Biochemist: What kind of surface does the binder cover on this target?

Structural biologist: A mostly helical one, with aromatic side chains and methionines lying among arginines and a lysine. The target is a carboxymuconolactone decarboxylase-like domain-containing protein from Parvibaculaceae. All structures and binding effects here come from computation, not laboratory measurement.

Biochemist: The target sequence is: MTQNIGPISWFAERSLRKMEKRYDYSFDYVRYLWHVSRPAFRRFTFGFMWFATGREVLPADASAVAGIVSTLHADCGPCTQITVNIAAEAGVSASVLSAAVSGDLNALPENLALVYRFTHAVVNADYNAGEMREEVIKLYGEKSLADMAAVIAAGQVYPSLKRTLGFGETCLKVTVNQHDVDAHRLGAKAAA

The starting minibinder, 64 residues long, is: NFEPPPANLMEAAMYSLLDTIDEYLEASGEELDEEERERKMRELLSEMGLPDSFYDEMLRRIRQ

Here is the predicted structure of the unmutated complex.
């Protein structure tokens, strides 16, 4: 049964299909917004795009680690997968991506292990995020912190939006360099 | 293939949309100077409900 996920405008639809084929990712939740509420579609695609496309100075590997941790925390396997695929295109090594997905901090360089721990503390509202924030500023600078804030927040938006609309998916495996990696679960379920 | 490579999903989507519009304009066979091409791109984005500031931001990122 099709529930408001049919084609949208010609240009947007063609662009989405290119993205879906390139990254093996579904934009049906975006199509749903377009069919149900054009204002909601515009607020998500326009407003969120401005926020989420920060790329001033944050290196691609740090951005990938932050995005992976954030989307894993929100329990969105497909969100994590497309984050991995985009980072691989940007030249981020498979070893970094695999370590971030599996939670193997010992396999990360110290600067990226810091990004991992900081992002994890942020998304869990952990009391020690403040100390790590200062370390991030010292290592990457305040402009990179601003970029990282956008990456981390964006990683929470996609899963929450998709679950609200009924397009949520969970997956414990993420593919890096054509090998499945068991994803480290970071969400609230760990307490149960 | 995008240049420079996108750093995130929304950047990849932005590049993909611009690439799609470029394909459309190229297939039209019209010879457009750069100013006319930009005007056409803004028109198409506006028809999709996207403001001129969206296109301005895309150009800024590509030209960095």
């Amino acid at each position: 049964m099709t529930q408001n996920i049919g084609p949208i405008s010609w240009f947007a639809e063609r662009s989405l299909r290119k993205m879906e084929k390139r990254y093996d990712y579904s934009f049906d939740y975006v199509r749903y917004l377009w069919h149900v509420s054009r204002p909601a579609f515009r607020r998500f695609t326009f407003g969120f795009m401005w926020f989420a496309t920060g790329r001033e100075v944050l290196p691609a590997d740090a951005s990938a680690v932050a995005g992976i941790v954030s989307t894993l925390h929100a329990d969105c396997g497909p969100c994590t997968q497309i984050t991995v695929n985009i980072a691989a295109e940007a030249g981020v090594s498979a070893s970094v991506l695999s370590a971030a997905v599996s939670g193997d901090l010992n396999a990360l360089p110290e600067n990226l292990a810091l990004v991992y721990r900081f992002t994890h503390a942020v998304v869990n509202a952990d009391y020690n995020a403040g100390e790590m924030r200062e370390e991030v500023i010292k290592l990457y600078g305040e402009k990179s912190l601003a970029d990282m804030a956008a990456v981390i927040a964006a990683g929470q938006v996609y899963p929450s939006l998709k679950r609200t609309l009924g397009f949520g998916e969970t997956c414990l495996k993420v593919t890096v360099n054509q090998h499945d990696v068991d994803a480290h679960r970071l969400g609230a379920k760990a307490a149960a | 293939n995008f240049e420079p490579p996108p750093a995130n999903l929304m950047e990849a989507a932005m590049y993909s949309l611009l690439d799609t519009i470029d394909e459309y304009l190229e297939a039209s066979g019209e010879e457009l100077d750069e100013e006319e091409r930009e005007r056409k791109m803004r028109e198409l984005l506006s028809e999709m409900g996207l403001p001129d500031s969206f296109y301005d931001e895309m150009l800024r990122r590509i030209r960095q």

Each step edits the binder's running best. The first changes alanine 7 to tyrosine, isoleucine 21 to leucine, proline 51 to tyrosine and serine 53 to leucine. Is that a better binder?

Structural biologist: No, it is predicted to be poorer. Neither version has a reliable placement on the target, so contacts cannot explain why. The start remains the running best.

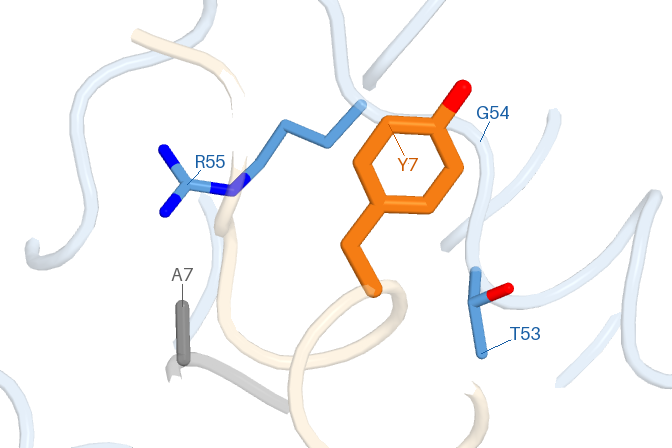
Alanine 7 to tyrosine, with the old binder overlaid on the new pose, the old side chain gray, the new orange, and target Thr53, Gly54 and Arg55 blue. Throughout, dashed lines are the polar contacts of just the one model drawn; the description keeps to bonds found in a majority of the models.

Biochemist: What do alanine 7 to histidine and threonine 20 to valine do to target engagement?

Structural biologist: Engagement is predicted to stay about the same. Valine replaces a hydroxyl with a methyl in the binder's first helix, but the pose remains uncertain. Neither edit is kept.

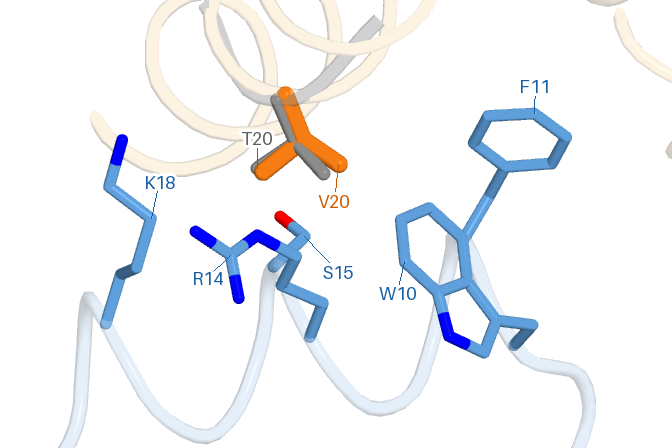
Threonine 20 to valine, with target Trp10, Phe11, Arg14 and Ser15.

Biochemist: Do alanine 13 to glutamate and aspartate 19 to glutamate reduce binding?

Structural biologist: Yes, predicted binding falls, and both are dropped. They lengthen two first-helix side chains and add a negative charge, but there is no dependable pose to show the cause.

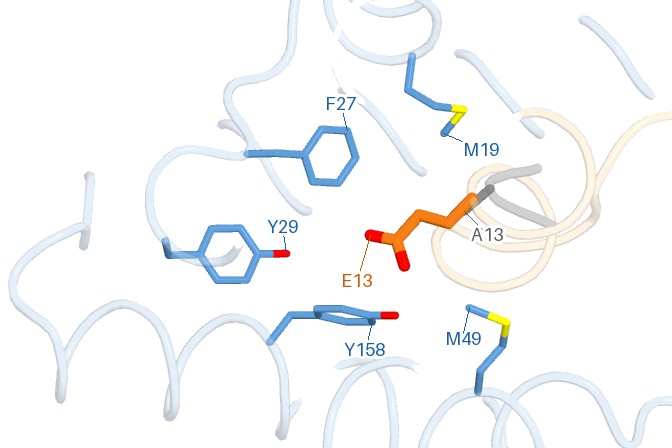
Alanine 13 to glutamate, with target Met19, Phe27 and Met49.

Biochemist: With leucine 9 to tryptophan and phenylalanine 54 to tyrosine, is binding tighter or looser?

Structural biologist: Looser, as modelled, so the start stands. The first and third helices both gain bulk, with no trustworthy contacts to interpret before or after.

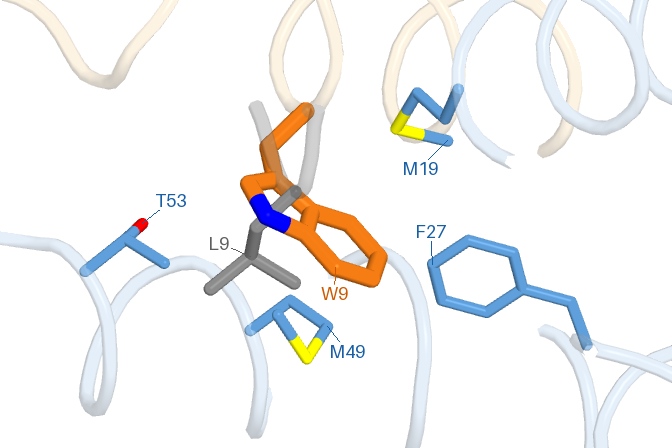
Leucine 9 to tryptophan, the old binder overlaid on the new pose, with target Met19, Phe27 and Met49.

Biochemist: What is the expected outcome of serine 16 to threonine and serine 53 to leucine?

Structural biologist: Essentially unchanged predicted binding. These edits to the first and third helices leave the binder's placement unresolved, and neither carries forward.

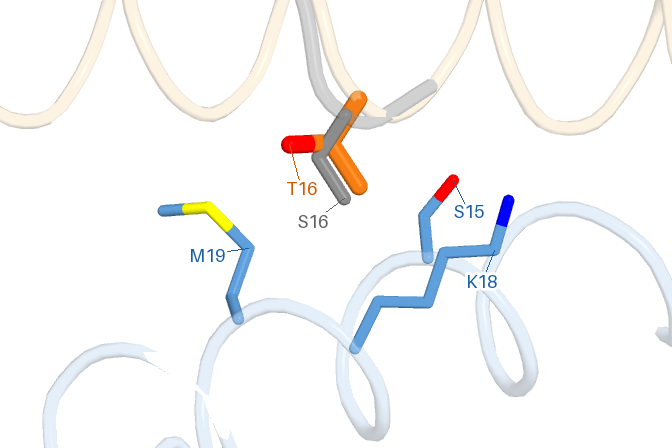
Serine 16 to threonine, with target Ser15, Lys18 and Met19.

Biochemist: Do methionine 10 to glycine and threonine 20 to valine make a better binder?

Structural biologist: Yes, a far better one by prediction, and it becomes the running best. The first helix now has a defined position. Its Val20 rests against target Trp10, Phe11, Arg14 and Ser15, while its Gly10 just grazes target Met49, Ala52, Thr53 and Tyr158. Removing methionine may let the helix settle closer, and valine plausibly suits the aromatic patch. The same valine brings no gain alongside histidine 7, which hints that glycine matters, but neither edit appears alone.

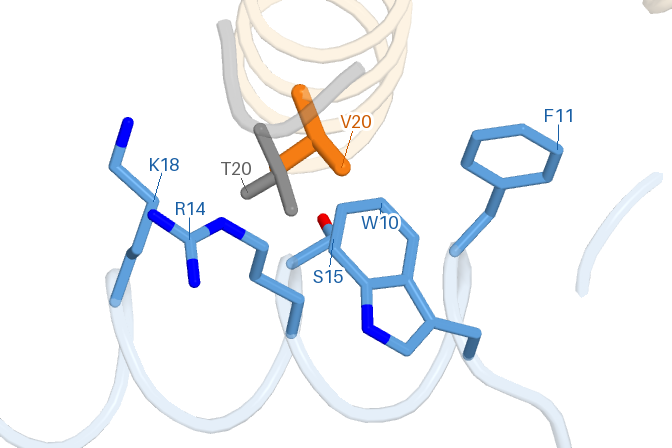
Threonine 20 to valine, with target Trp10, Phe11, Arg14 and Ser15.

Biochemist: How do alanine 13 to proline and methionine 48 to valine affect engagement?

Structural biologist: Predicted engagement is far weaker, so both are discarded. In the running best, Ala13 meets target Met19, and the second helix's Met48 meets target Phe11 and Phe46. The variant has no settled pose. Proline may distort the first helix, and valine may fall short of those rings.

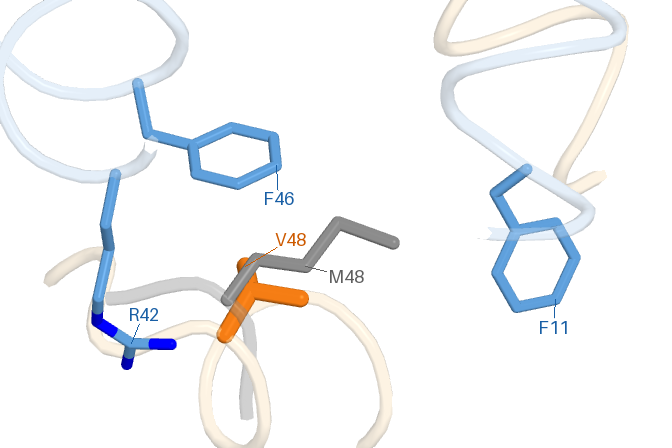
Methionine 48 to valine, overlaid on the earlier pose, with target Phe11, Arg42 and Phe46.

Biochemist: Do valine 20 to leucine and phenylalanine 54 to leucine reduce binding?

Structural biologist: Yes, sharply in the prediction, and neither stays. Binder Val20 fits beside target Trp10 and Phe11, and binder Phe54 leans on target Trp50; afterwards the placement is uncertain. Leucine may be too long at position 20, though the pair does not isolate that.

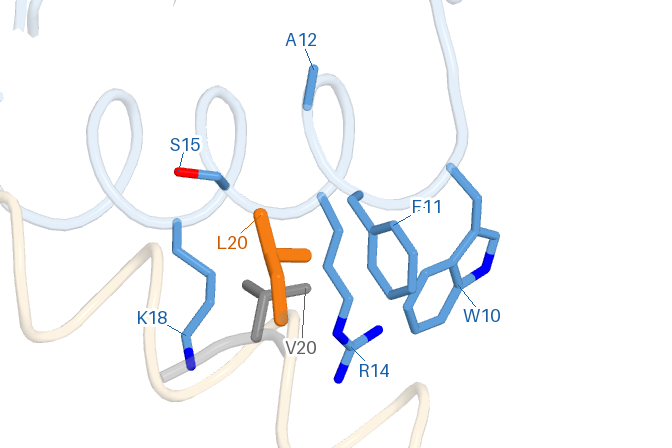
Valine 20 to leucine, overlaid on the earlier pose, with target Trp10, Phe11 and Ser15.

Biochemist: Take tyrosine 24 to tryptophan, phenylalanine 54 to tryptophan, glutamate 57 to lysine and methionine 58 to valine. Tighter or looser?

Structural biologist: Much looser, as computed, so the running best holds. Its Tyr24, Phe54 and Met58 contact target Phe11, Trp50 and Thr53 respectively, and its Glu57 brushes target Arg55 and Glu56. The variant cannot be placed reliably. Two tryptophans might crowd the interface, but any of the edits could contribute.

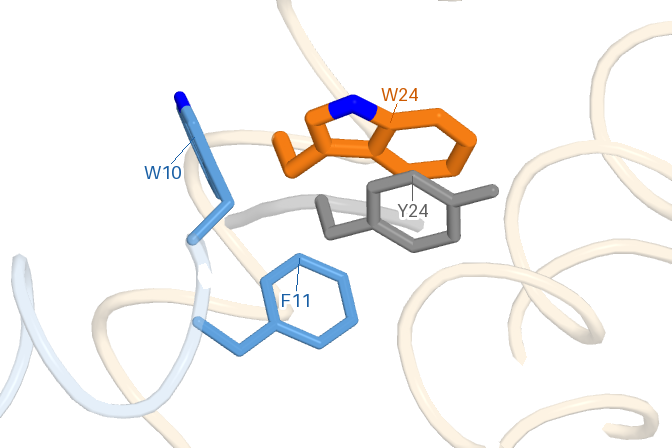
Tyrosine 24 to tryptophan, with target Trp10 and Phe11.

Biochemist: What should I expect from serine 16 to threonine and glutamate 57 to aspartate?

Structural biologist: Improved predicted binding, and both carry forward. Binder Ser16 hydrogen-bonds to target Ser15 and touches target Met19. Threonine trades those hydrogen bonds for packing across target Ser15, Lys18 and Met19, perhaps through its extra methyl. The shorter Asp57 of the binder makes no lasting contact. Target Met19 also switches from binder Ala13 to binder Ala12, and binder Glu11 stops packing against target Arg55. Neither edit can take sole credit.

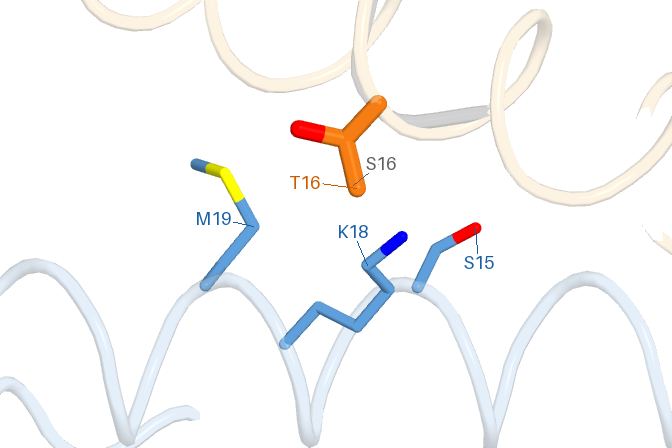
Serine 16 to threonine, with target Ser15, Lys18 and Met19.

Biochemist: Is the version with glutamate 23 to lysine and leucine 50 to tyrosine a better binder?

Structural biologist: No, it is predicted to be far poorer and is set aside. Binder Glu23 forms salt bridges with target Arg14 and Lys18, and loop residue Leu50 of the binder lies against target Phe46 and Trp50. No clear pose survives the edits. Lysine probably repels those positive partners, and tyrosine may be too bulky.

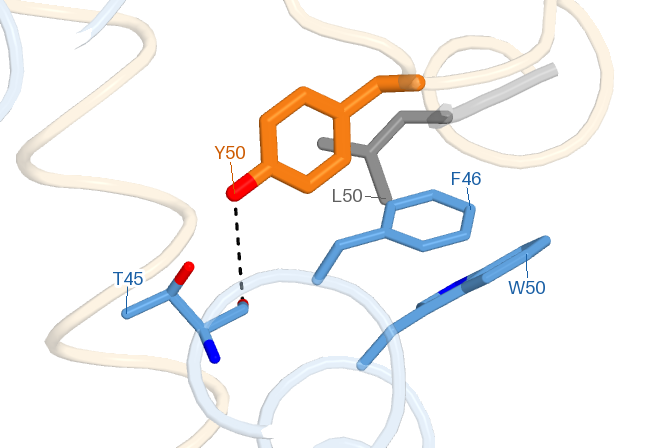
Leucine 50 to tyrosine, with target Thr45, Phe46 and Trp50.

Biochemist: What happens to engagement with alanine 7 to leucine, asparagine 8 to glycine, tyrosine 24 to glutamate and leucine 50 to isoleucine?

Structural biologist: It is predicted to weaken greatly, so none is kept. Position 7 still meets target Arg55 and Ala60, but glycine loses asparagine's hydrogen bond to the target Thr53 backbone, and isoleucine keeps target Phe46 while losing Trp50. Binder Glu24 gains a salt bridge to target Arg14, while binder Asp19 loses one to target Lys18. The losses may outweigh the gains, but no single cause stands out.

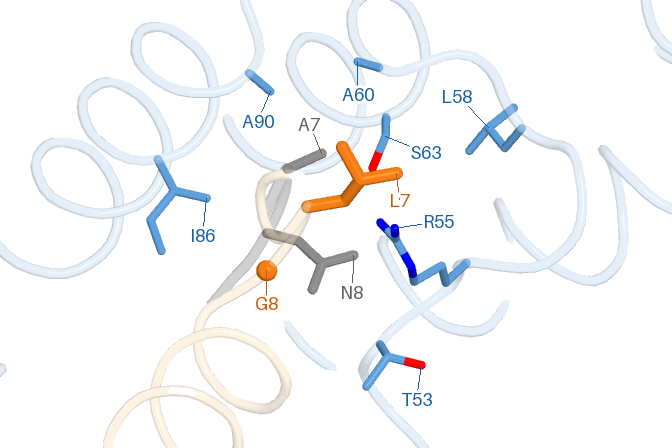
Alanine 7 to leucine and asparagine 8 to glycine, with target Thr53, Arg55, Ala60 and Ile86.

Biochemist: Do asparagine 8 to tyrosine, leucine 9 to methionine, glycine 10 to histidine and valine 20 to threonine reduce binding?

Structural biologist: Yes, modelled binding drops steeply, and all are rejected. The pose becomes uncertain, including the fit that binder Leu9 has against target Ile82, Ile86 and Tyr158. Restoring bulk at position 10 and a hydroxyl at position 20 plausibly undoes the earlier gain.

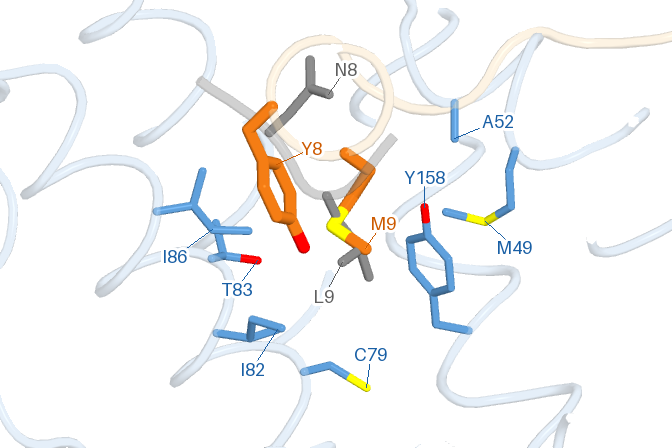
Asparagine 8 to tyrosine and leucine 9 to methionine, overlaid on the earlier pose, with target Ile82, Ile86 and Tyr158.

Biochemist: Is binding tighter or looser with glycine 10 to arginine and glutamate 47 to arginine?

Structural biologist: Far looser by prediction, leaving the running best unchanged. Its Gly10 sits near target Met49 and Ala52, and its Glu47 backbone hydrogen-bonds to target Arg42. The variant lacks a convincing pose. There may be no room for arginine at position 10, and at 47 it could repel target Arg42.

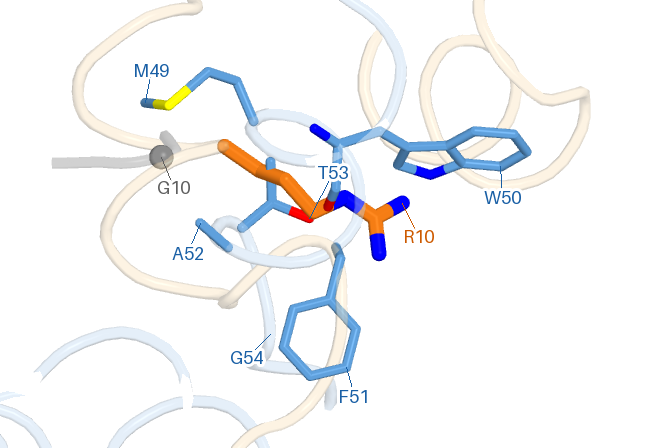
Glycine 10 to arginine, overlaid on the earlier pose, with target Met49, Ala52 and Thr53.

Biochemist: What is expected from proline 5 to valine, alanine 7 to histidine, leucine 50 to alanine and phenylalanine 54 to leucine?

Structural biologist: Improved computed binding, giving a new running best. In the binder's opening loop, Val5 keeps target Ala90 but loses Glu89, and His7 adds a hydrogen bond to target Arg55. Binder Ala50 keeps target Phe46 and releases Trp50, while binder Leu54 reaches both rings, where phenylalanine meets only Trp50. Elsewhere, binder Leu9 gains target Tyr25 and Phe27, and binder Met14 loses target Met49 and Thr53. Histidine 7 and leucine 54 each appear earlier without a gain, so their value may depend on the surrounding sequence.

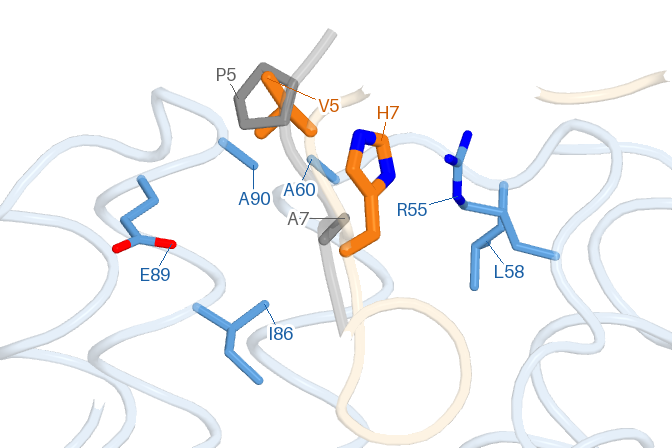
Alanine 7 to histidine and proline 5 to valine, with target Arg55, Ala60, Glu89 and Ala90.

Biochemist: Do glutamate 11 to isoleucine and aspartate 57 to threonine give a better binder?

Structural biologist: No, a much poorer one in the prediction, so neither stays. In the running best, Glu11 forms a salt bridge with target Arg55, and Asp57 now hydrogen-bonds to target Trp50. The replacements keep their packing against target Thr53 and Trp50 but lose both polar links, and binder Asp19 loses its bridge to target Lys18. Packing alone apparently cannot compensate.

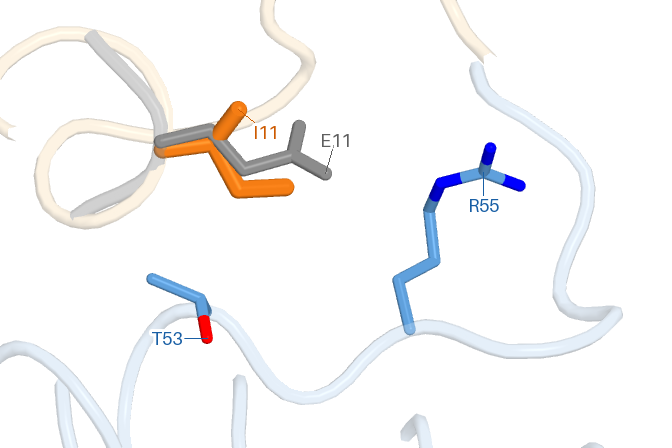
Glutamate 11 to isoleucine, with target Thr53 and Arg55.

Biochemist: How does engagement respond to proline 6 to glutamine and threonine 16 to valine?

Structural biologist: It is expected to be far weaker, and both edits are dropped. Binder Pro6 only skims the target, near Tyr23 and Ile86, while binder Thr16 nestles against target Ser15, Lys18 and Met19. Afterwards the pose is unresolved. Valine is about threonine's size, so the hydroxyl may matter, or the loop may need proline's stiffness.

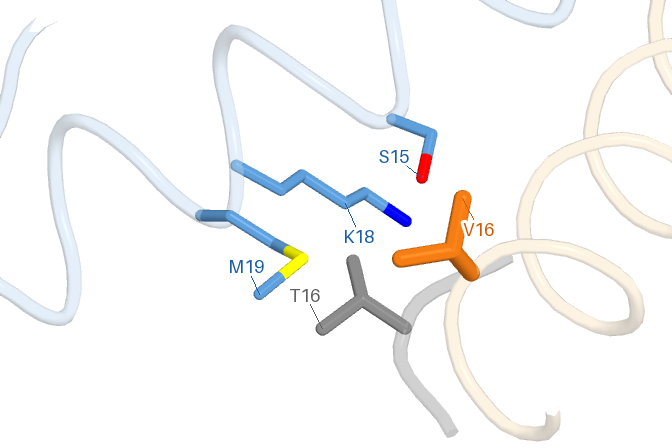
Threonine 16 to valine, with target Ser15, Lys18 and Met19.

Biochemist: Do tyrosine 24 to isoleucine and alanine 50 to methionine reduce binding?

Structural biologist: Yes, predicted binding declines, and neither is adopted. The two positions still touch target Phe11 and Phe46 respectively. Binder Pro51 gains target Phe46, but binder Val20 loses target Phe11. Poorer coverage of that last ring is one possible reason.

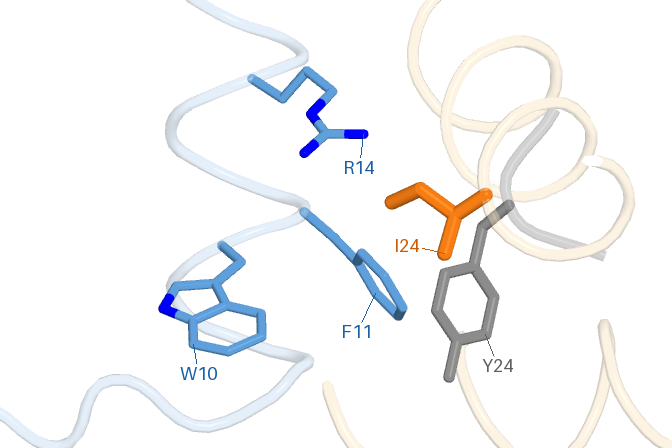
Tyrosine 24 to isoleucine, with target Trp10, Phe11 and Arg14.

Biochemist: Which design is best overall?

Structural biologist: The one from step fifteen, carrying Val5, His7, Gly10, Thr16, Val20, Ala50, Leu54 and Asp57. It is predicted to bind far better than the start, with a confidently modelled interface.

Its sequence is: NFEPVPHNLGEAAMYTLLDVIDEYLEASGEELDEEERERKMRELLSEMGAPDSLYDDMLRRIRQ

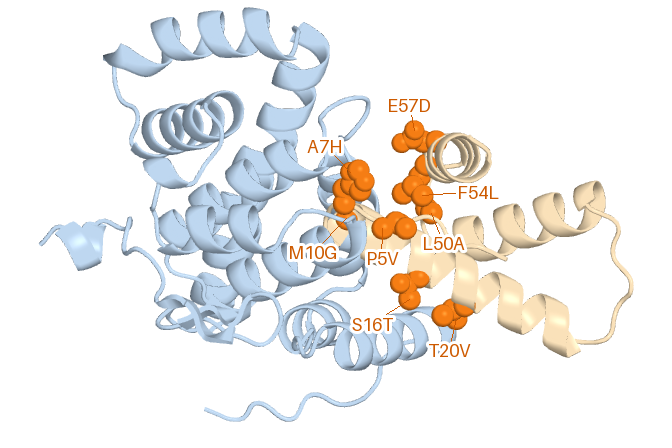
The final complex, with the target pale blue, the binder pale orange and side chains that differ from the start as orange spheres.

Biochemist: So what does this target want from a binder?

Structural biologist: The predictions favor a first helix with compact residues facing the target: glycine at 10, alanine at 13, threonine at 16 and valine at 20. They also favor hydrophobic cover for the target's rings. Binder Leu9 meets target Tyr25, Phe27 and Tyr158; binder Leu17, Ile21, Tyr24, Leu44 and Met48 surround target Phe11; and a small residue at binder position 50 accompanies leucine at 54 over target Phe46 and Trp50.

Around that core, they favor acids at binder positions 11, 19 and 23 for target Arg55, Lys18 and Arg14, plus hydrogen bonds from binder His7, Asn8, Asp57 and Arg61. They disfavor designs with bulk at 10, proline at 13, lysine at 23, tyrosine at 50, or loss of the acids at 11 and 57. Since every step combines edits, each single-position preference remains an inference.